A binder for this site on the pyridoxamine 5'-phosphate oxidase N-terminal domain-containing protein faced a mixed surface of loops, strands and helix, where aromatic and aliphatic side chains lay among polar groups. Covering such a surface displaces water, and the hydrogen bonds given up must be repaid. Every structure and every effect on binding described here came from computation, not from experiment.

Target sequence: MATLPEKVSSAWDNREAAIILTTVDAAGMPNSIYATCVSKYNEETLVVANNYFSKTLKNITAGSKGSILFITKEGKAYQVKGSIEYHTEGPIFTDMKSWNPVKHPGHAATALKIEEVYAGAEKLL

Starting binder, a nanobody: EVQLVESGGGLVQPGRSLTLSCAASGFTVSDYFMGWYRQAPGKQRELVAAIVIDLTDYADSVKGRFTISRDNAKNSIYLQMNSLRPEDTALYYCAAADDDNGGPDYWGQGTQVTVSS

Here is the predicted structure of the unmutated complex.
């Protein structure tokens, strides 16, 4: 199980609010969504709340890996890739419910388990 | 153009039932997050029921009384409201989200439900 390099973990804390989550269907067609209800659960796991997923949920339930692209306030972009876990209960889910706005359904915690990390073309992990 | 048109609201006595309908055009309801929201005077709009793929979710205040459903052939969603209470009085909105986590992108104009004795 990989962990975020310290540089990337710090960059996450200095990110613009919205990130891009990309998933793929069985035919390899990508789907990207713009997401703001996100958090770092720990250095191995980034979480996107499933408030209003549709095509993204279809891809996840079919076993998609995922990619999170974010940009810092200074304009530096990072990409994190890995497998996706879908949690409707347990500690990751409970943690998501603690930060996800109460007005949103919070159906599940979509946990990206970190495998690869990029700064542009440079592979950091 | 995406449009959502609600119908079925009205005045009913407590304990009675109503069925709300939402007809959608410009998109396929089975591909979207679809939800029913309500807003009482002076209150914030709240999610009542949601359906996406095969998943449904309900506000605690309506669990066991309200049922959301989808008819793909009619491109519509419904809200069956049983055992209505005065607290269910509100303007009910149909909403759709275009695959995100920030909130619905499309809203109907609403249909009024009034529950009074």
């Amino acid at each position: 199980m990989a962990t975020l390099p310290e540089k990337v973990s710090s960059a996450w804390d200095n990110r613009e609010a919205a990130i891009i989550l990309t998933t793929v269907d069985a035919a390899g067609m990508p789907n990207s969504i713009y997401a703001t209800c996100v958090s770092k659960y720990n250095e191995e796991t980034l979480v996107v709340a499933n408030n209003y997923f549709s095509k993204t949920l279809k891809n996840i339930t079919a076993g998609s890996k995922g990619s999170i692209l974010f940009i810092t306030k200074e304009g530096k972009a990072y990409q994190v890739k890995g497998s996706i876990e879908y949690h409707t209960e347990g500690p990751i889910f409970t943690d998501m419910k603690s930060w996800n706005p109460v007005k949103h359904p919070g159906h599940a915690a979509t946990a990206l388990k970190i495998e690869e990390v990029y700064a542009g073309a440079e592979k950091l992990l | 153009e995406v449009q959502l048109v609600e119908s079925g609201g009205g005045l009913v006595q407590p304990g009675r039932s109503l069925t709300l309908s939402c007809a959608a055009s410009g998109f396929t309801v089975s591909d979207y997050f679809m939800g029913w929201y309500r807003q009482a005077p002076g209150k914030q709009r709240e999610l009542v029921a949601a359906i996406v793929i095969d998943l449904t979710d309900y506000a605690d205040s309506v669990k066991g009384r309200f049922t959301i459903s989808r008819d793909n052939a009619k491109n519509s969603i419904y809200l069956q409201m049983n055992s209505l209470r005065p607290e269910d009085t509100a303007l009910y909105y149909c909403a759709a989200a275009d695959d995100d986590n920030g909130g619905p992108d499309y809203w109907g104009q609403g249909t009024q439900v009034t529950v009074s004795s």

Residues were numbered sequentially along each chain, not by an antibody scheme.

Trial 1 made the mutation Asp100→Ser in the binder's CDR3 loop, where the aspartate's backbone was hydrogen-bonded to that of target Tyr52 and Phe53. Applied to the starting design, it yielded a tighter predicted binder, which became the current lead. Serine kept both bonds, although binder Asp99 lost one to the backbone of target Lys55. The contacts did not explain the gain.

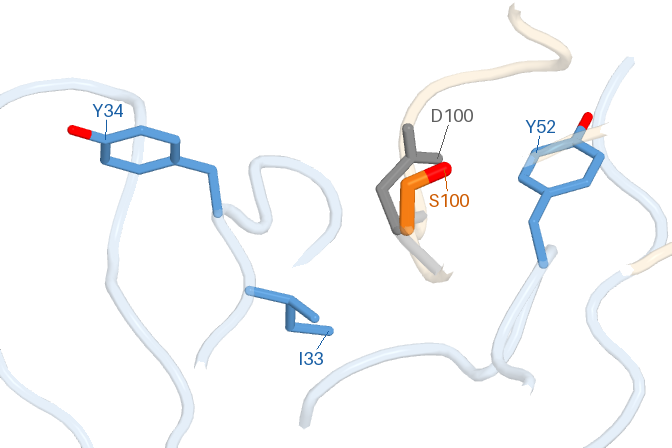
Asp100→Ser is shown with the old side chain in gray, the new one in orange, and target Ile33, Tyr34 and Tyr52 in blue. Here and below, any dashes link polar atoms that lie close in one sampled model; the text goes by what most predictions agree on, which may be fewer bonds.

Trial 2 tested Phe33→Tyr in CDR1, where the phenyl ring rested against target Tyr52 and His107. In this variant, predicted recognition of the target was better, and the mutation was kept. Tyrosine preserved both contacts and added a hydrogen bond to His107, probably the source of the gain, since a hydroxyl can pair with an imidazole nitrogen.

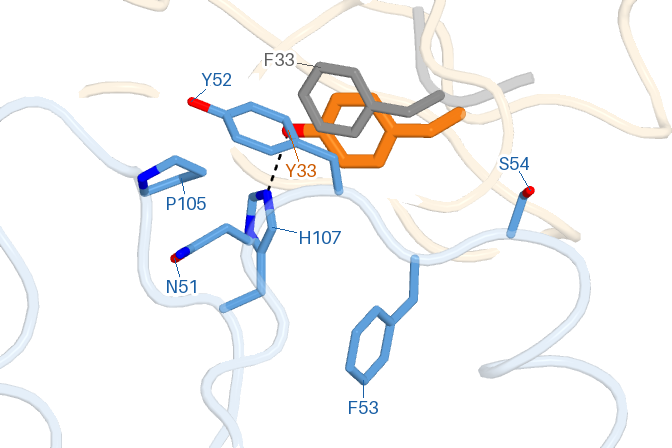
Phe33→Tyr is shown with target Tyr52, Pro105 and His107.

Trial 3 replaced that tyrosine, with its two ring contacts and its hydrogen bond, through Tyr33→Pro. With proline present, the binder's modelled hold loosened, so tyrosine stayed. Proline touched target Tyr52 and Ser54 but not His107, which also lost its contacts with binder Asp57. New contacts elsewhere apparently failed to compensate.

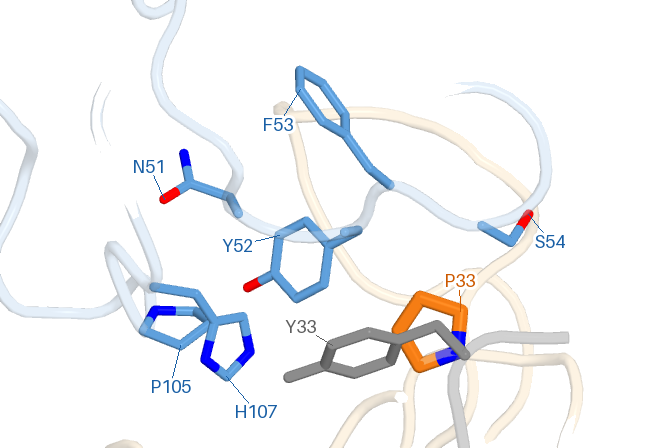
Tyr33→Pro is shown with target Tyr52, Ser54 and His107.

Trial 4 made Asp99→Gly in CDR3. The aspartate had hydrogen-bonded to target Asn31, Ser54 and Thr56 and lain against Ile33 and Lys55. The mutation yielded a looser predicted binder and was dropped. Glycine only grazed the target, and binder Ser100 and Asn101 lost some bonds to the target backbone, suggesting that the aspartate also steadied its own loop.

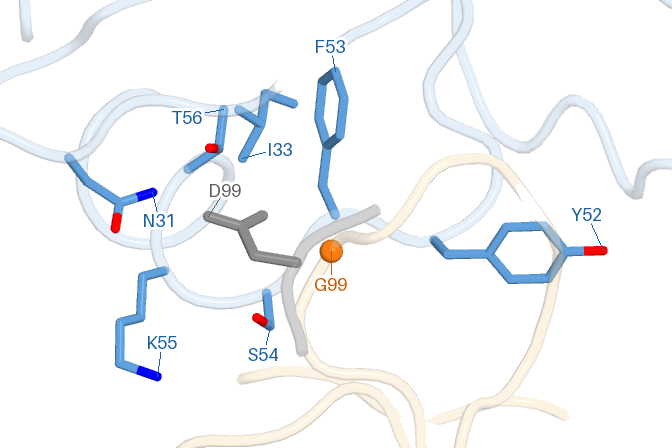
Asp99→Gly is shown with target Asn31, Ile33, Ser54 and Thr56.

Trial 5 introduced Val52→Trp in CDR2, where valine touched target Ser54 and Leu57. Computed recognition was poorer in this variant, and valine remained. Tryptophan reached target Leu57 and His107 but left Ser54, which also lost a hydrogen bond with the backbone of binder Asp99. The large ring may have disturbed a close fit.

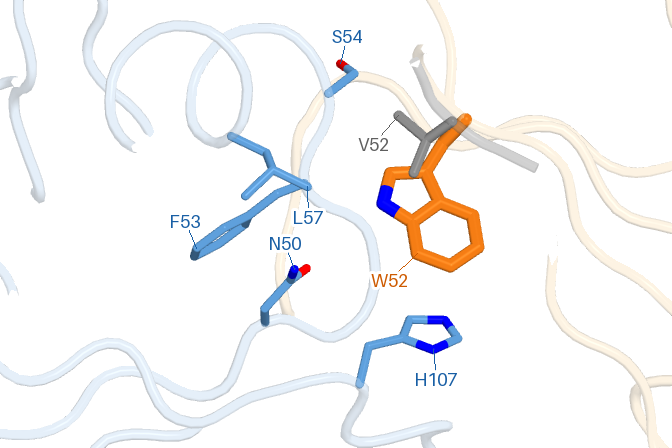
Val52→Trp is shown with target Ser54, Leu57 and His107.

Trial 6 made Ile53→Trp at the next binder position, where isoleucine leaned on Leu57 and Lys58 of the target helix. Once tryptophan was present, the predicted hold tightened, and this variant became the current lead. The new residue lay against target Ser54 and Lys58 and hydrogen-bonded to the Ser54 backbone. There was probably room beside the helix for a broad ring to cover more surface.

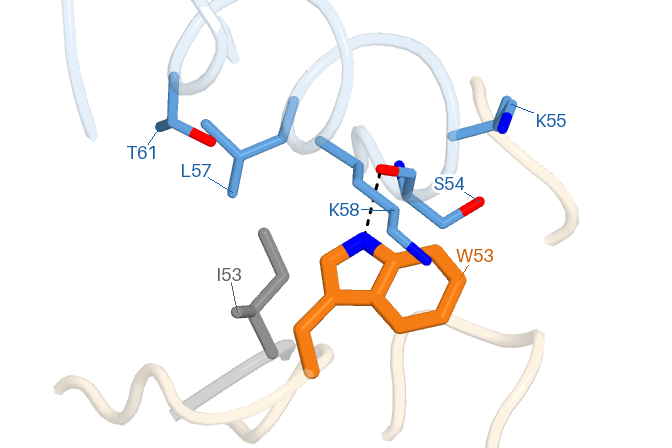
Ile53→Trp is shown with target Ser54, Leu57, Lys58 and Thr61.

Trial 7 tested Asp57→Leu in CDR2, where aspartate both touched and hydrogen-bonded to target His107. Applied to the current lead, it gave a binder predicted to be looser and was set aside. Leucine still touched the histidine but could not supply the bond, so similar bulk seemed a poor substitute for a polar partner.

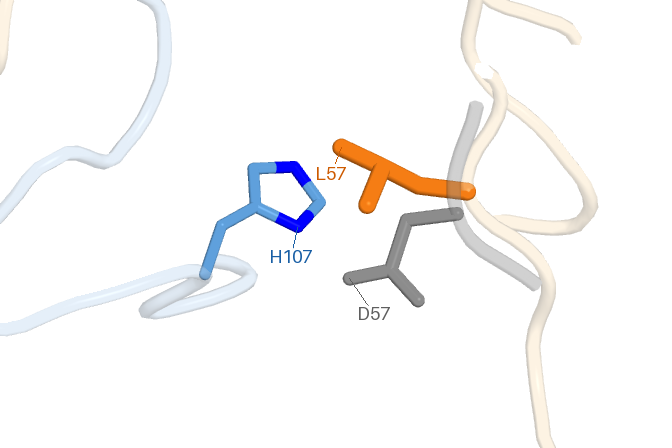
Asp57→Leu is shown with target His107.

Trial 8 made Ser100→Ile, changing the binder residue whose backbone paired with target Tyr52 and Phe53. In this variant, predicted recognition was far poorer, and serine was retained. Isoleucine merely brushed Tyr52, both backbone bonds vanished, and binder Asn101 lost its bonds to the backbone of target Thr36, Cys37 and Ala49. A bulky, β-branched side chain probably prevented the close approach that aspartate and serine had both allowed.

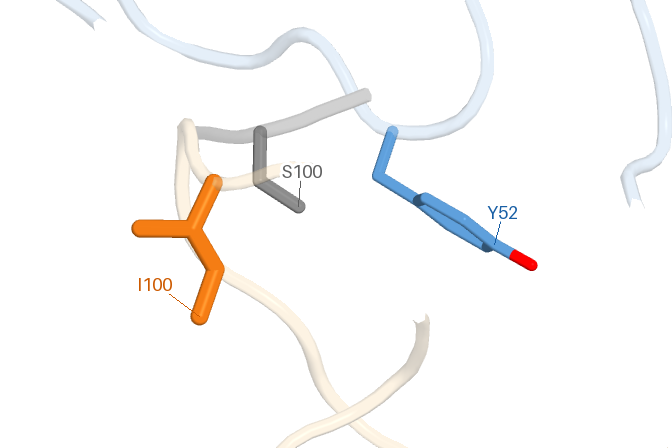
Ser100→Ile is shown with target Tyr52.

Trial 9 introduced Tyr33→Glu, removing the ring that met target Tyr52 and His107 and hydrogen-bonded to the latter. With glutamate present, the computed hold loosened greatly, and the mutation was discarded. Glutamate still touched Tyr52 and bonded to His107, but it no longer packed against the histidine, and binder Ser100 lost its backbone bond to target Phe53. A hydrogen bond alone was apparently insufficient, and partly burying a charge may have added a cost.

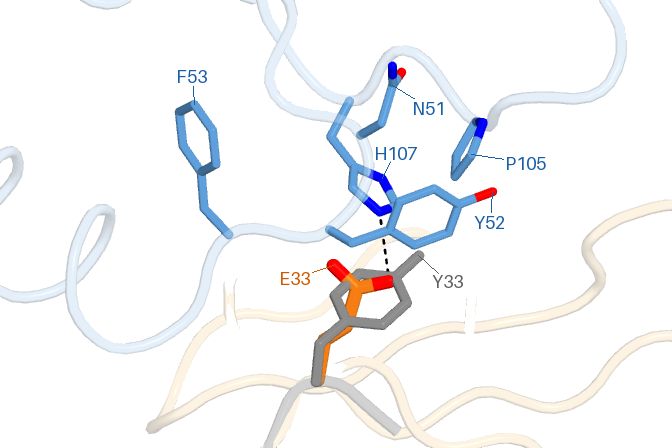
Tyr33→Glu is shown with target Tyr52, Phe53 and His107.

Trial 10 made Asn101→Trp in CDR3. The asparagine had nestled against target Ala35, Cys37 and Asn51, hydrogen-bonding to Asn51 and to the backbone of Thr36, Cys37 and Ala49. The mutation yielded a looser binder in the prediction and was not kept. Tryptophan lay on target Tyr34 and Thr36 with none of those bonds, and binder Ser100 lost its backbone pairing. This spot seemed to suit a small amide able to satisfy main-chain groups.

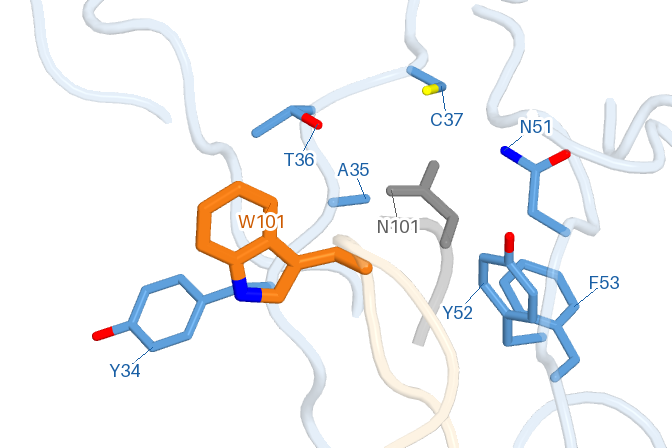
Asn101→Trp is shown with target Tyr34, Ala35, Thr36, Cys37 and Asn51.

Trial 11 tested Tyr33→Ala, again at the binder ring that contacted target Tyr52 and His107. Modelled recognition was poorer in the alanine variant, leaving the current lead unchanged. Alanine touched Tyr52 but had neither contact nor bond with His107, the likely reason for the decline.

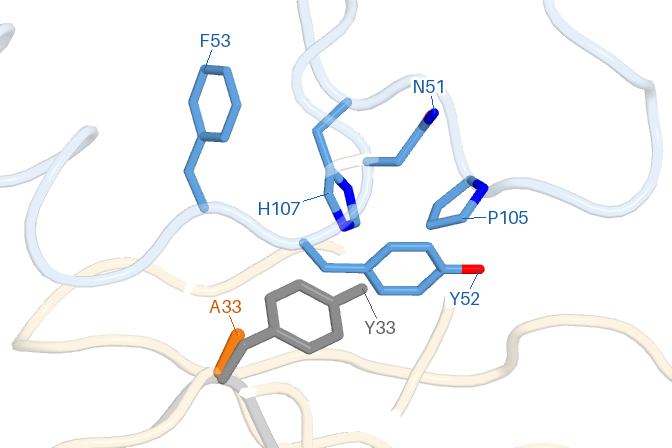
Tyr33→Ala is shown with target Tyr52, Pro105 and His107.

Trial 12 made Gly102→Leu in CDR3, where glycine had only glancing contact with target Tyr52 and His104. With leucine present, the predicted hold stayed about the same, and the current lead kept glycine. Leucine settled against target Ala35 and Thr36, so the position apparently had room, but filling it brought no clear benefit.

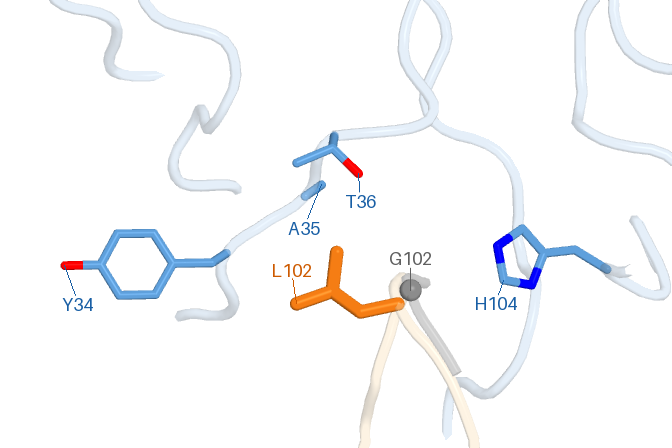
Gly102→Leu is shown with target Ala35, Thr36 and His104.

Trial 13 introduced Tyr33→Phe, taking the hydroxyl from the residue that lay against target Tyr52 and hydrogen-bonded to His107. Applied to the current lead, this reversal yielded a looser predicted binder and was rejected. Phenylalanine now contacted only Tyr52. Taken together, the variants at this position suggested that both ring and hydroxyl mattered.

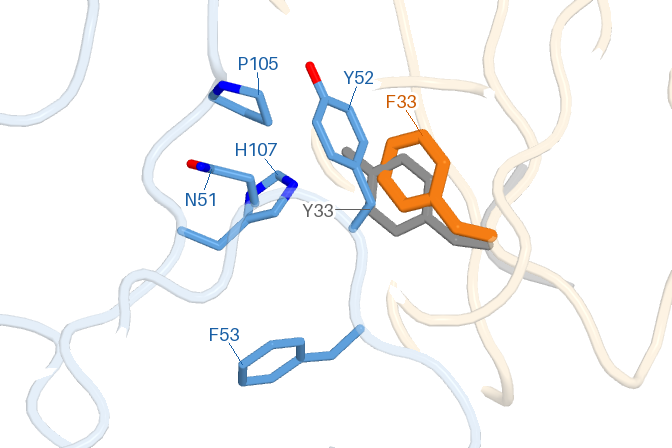
Tyr33→Phe is shown with target Tyr52, Phe53 and His107.

Trial 14 made Asp105→Leu in CDR3, where aspartate had no lasting contact with the target. In this variant, computed recognition was better, and it became the current lead. Leucine packed against target Tyr52 as binder Pro104 gave up that contact. Binder Asp99 also gained contact with target Phe53, while binder Leu47 left target Pro105. A nonpolar side chain probably suited the tyrosine ring better than a carboxylate did.

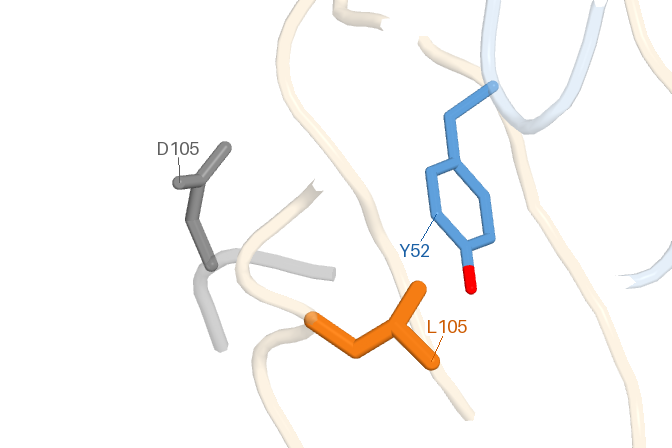
Asp105→Leu is shown with target Tyr52.

Trial 15 tested Asp31→Tyr in CDR1, where the binder's backbone hydrogen-bonded to target Ser54. With tyrosine in place, the modelled hold was essentially unchanged, and the mutation was not carried forward. The same bond persisted and no contact was added, consistent with a position that worked through its main chain.

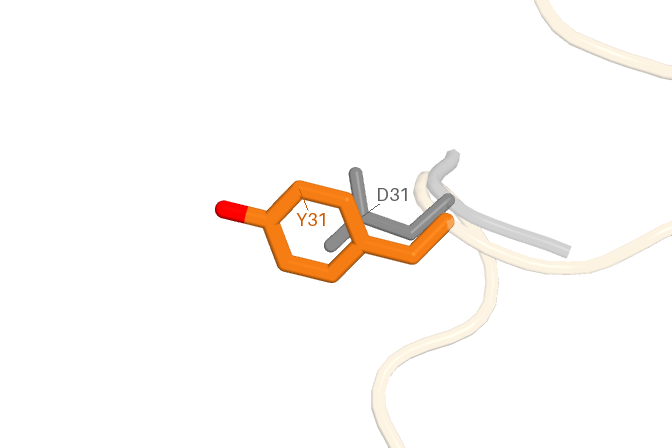
Asp31→Tyr is shown with no target residue near enough to be drawn.

Trial 16 made Asp99→Ser. The aspartate had hydrogen-bonded to target Asn31, Ser54 and Thr56 and also touched Ile33, Phe53 and Lys55. The mutation yielded a far looser predicted binder, so aspartate stayed. Serine touched target Ile33 and bonded to the backbone of target Tyr52, but the original network was gone, along with the backbone pairing of binder Ser100. As with glycine, the carboxylate's reach and hydrogen bonding were the likely missing elements.

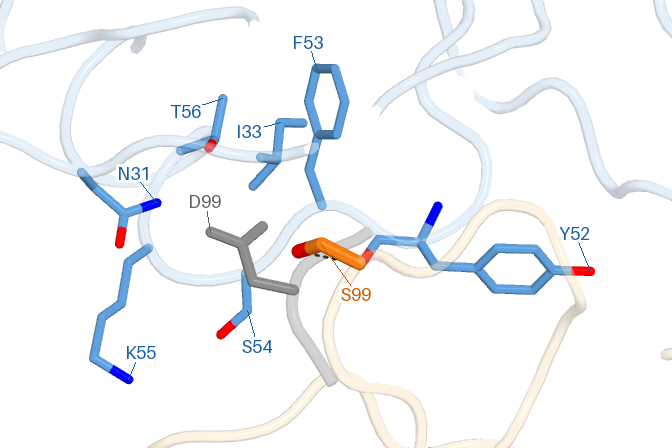
Asp99→Ser is shown with target Asn31, Ile33, Tyr52, Ser54 and Thr56.

The best design overall carried Phe33→Tyr, Ile53→Trp, Asp100→Ser and Asp105→Leu. It ranked far above the start in predicted binding, and its interface was modelled with confidence.

Final sequence: EVQLVESGGGLVQPGRSLTLSCAASGFTVSDYYMGWYRQAPGKQRELVAAIVWDLTDYADSVKGRFTISRDNAKNSIYLQMNSLRPEDTALYYCAAADDSNGGPLYWGQGTQVTVSS

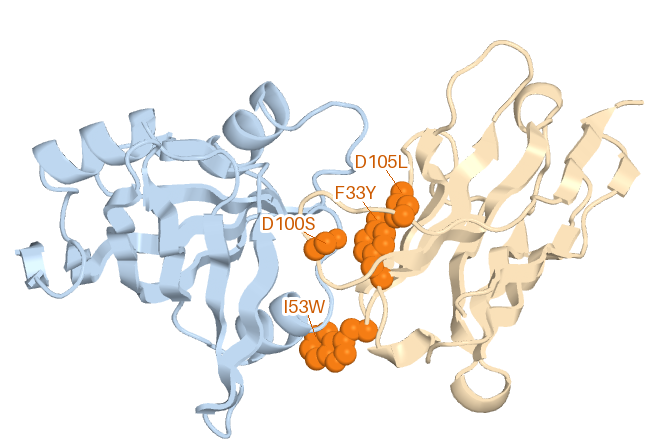
The final complex is shown with the target in pale blue, the binder in pale orange, and side chains that differ from the start as orange spheres.

The predictions favored a binder whose CDR3 met the target with compact polar residues: Asp99 for target Asn31, Ser54 and Thr56, Ser100 for backbone pairing with target Tyr52 and Phe53, and Asn101 for the target main chain at Thr36, Cys37 and Ala49. Target His107 was best served by hydrogen bonds from binder Tyr33 and Asp57, and target Tyr52 by packing from binder Tyr33 and Leu105. A large aromatic suited binder position 53, where the final model showed tryptophan against target Lys58 and Thr61, without its earlier bond to Ser54. Binder positions 31 and 102 each tolerated the one larger residue tried. The changes to avoid in the binder were added bulk at 52, 100 or 101, a shorter side chain at 99, a nonpolar one at 57, and loss of the ring or hydroxyl at 33.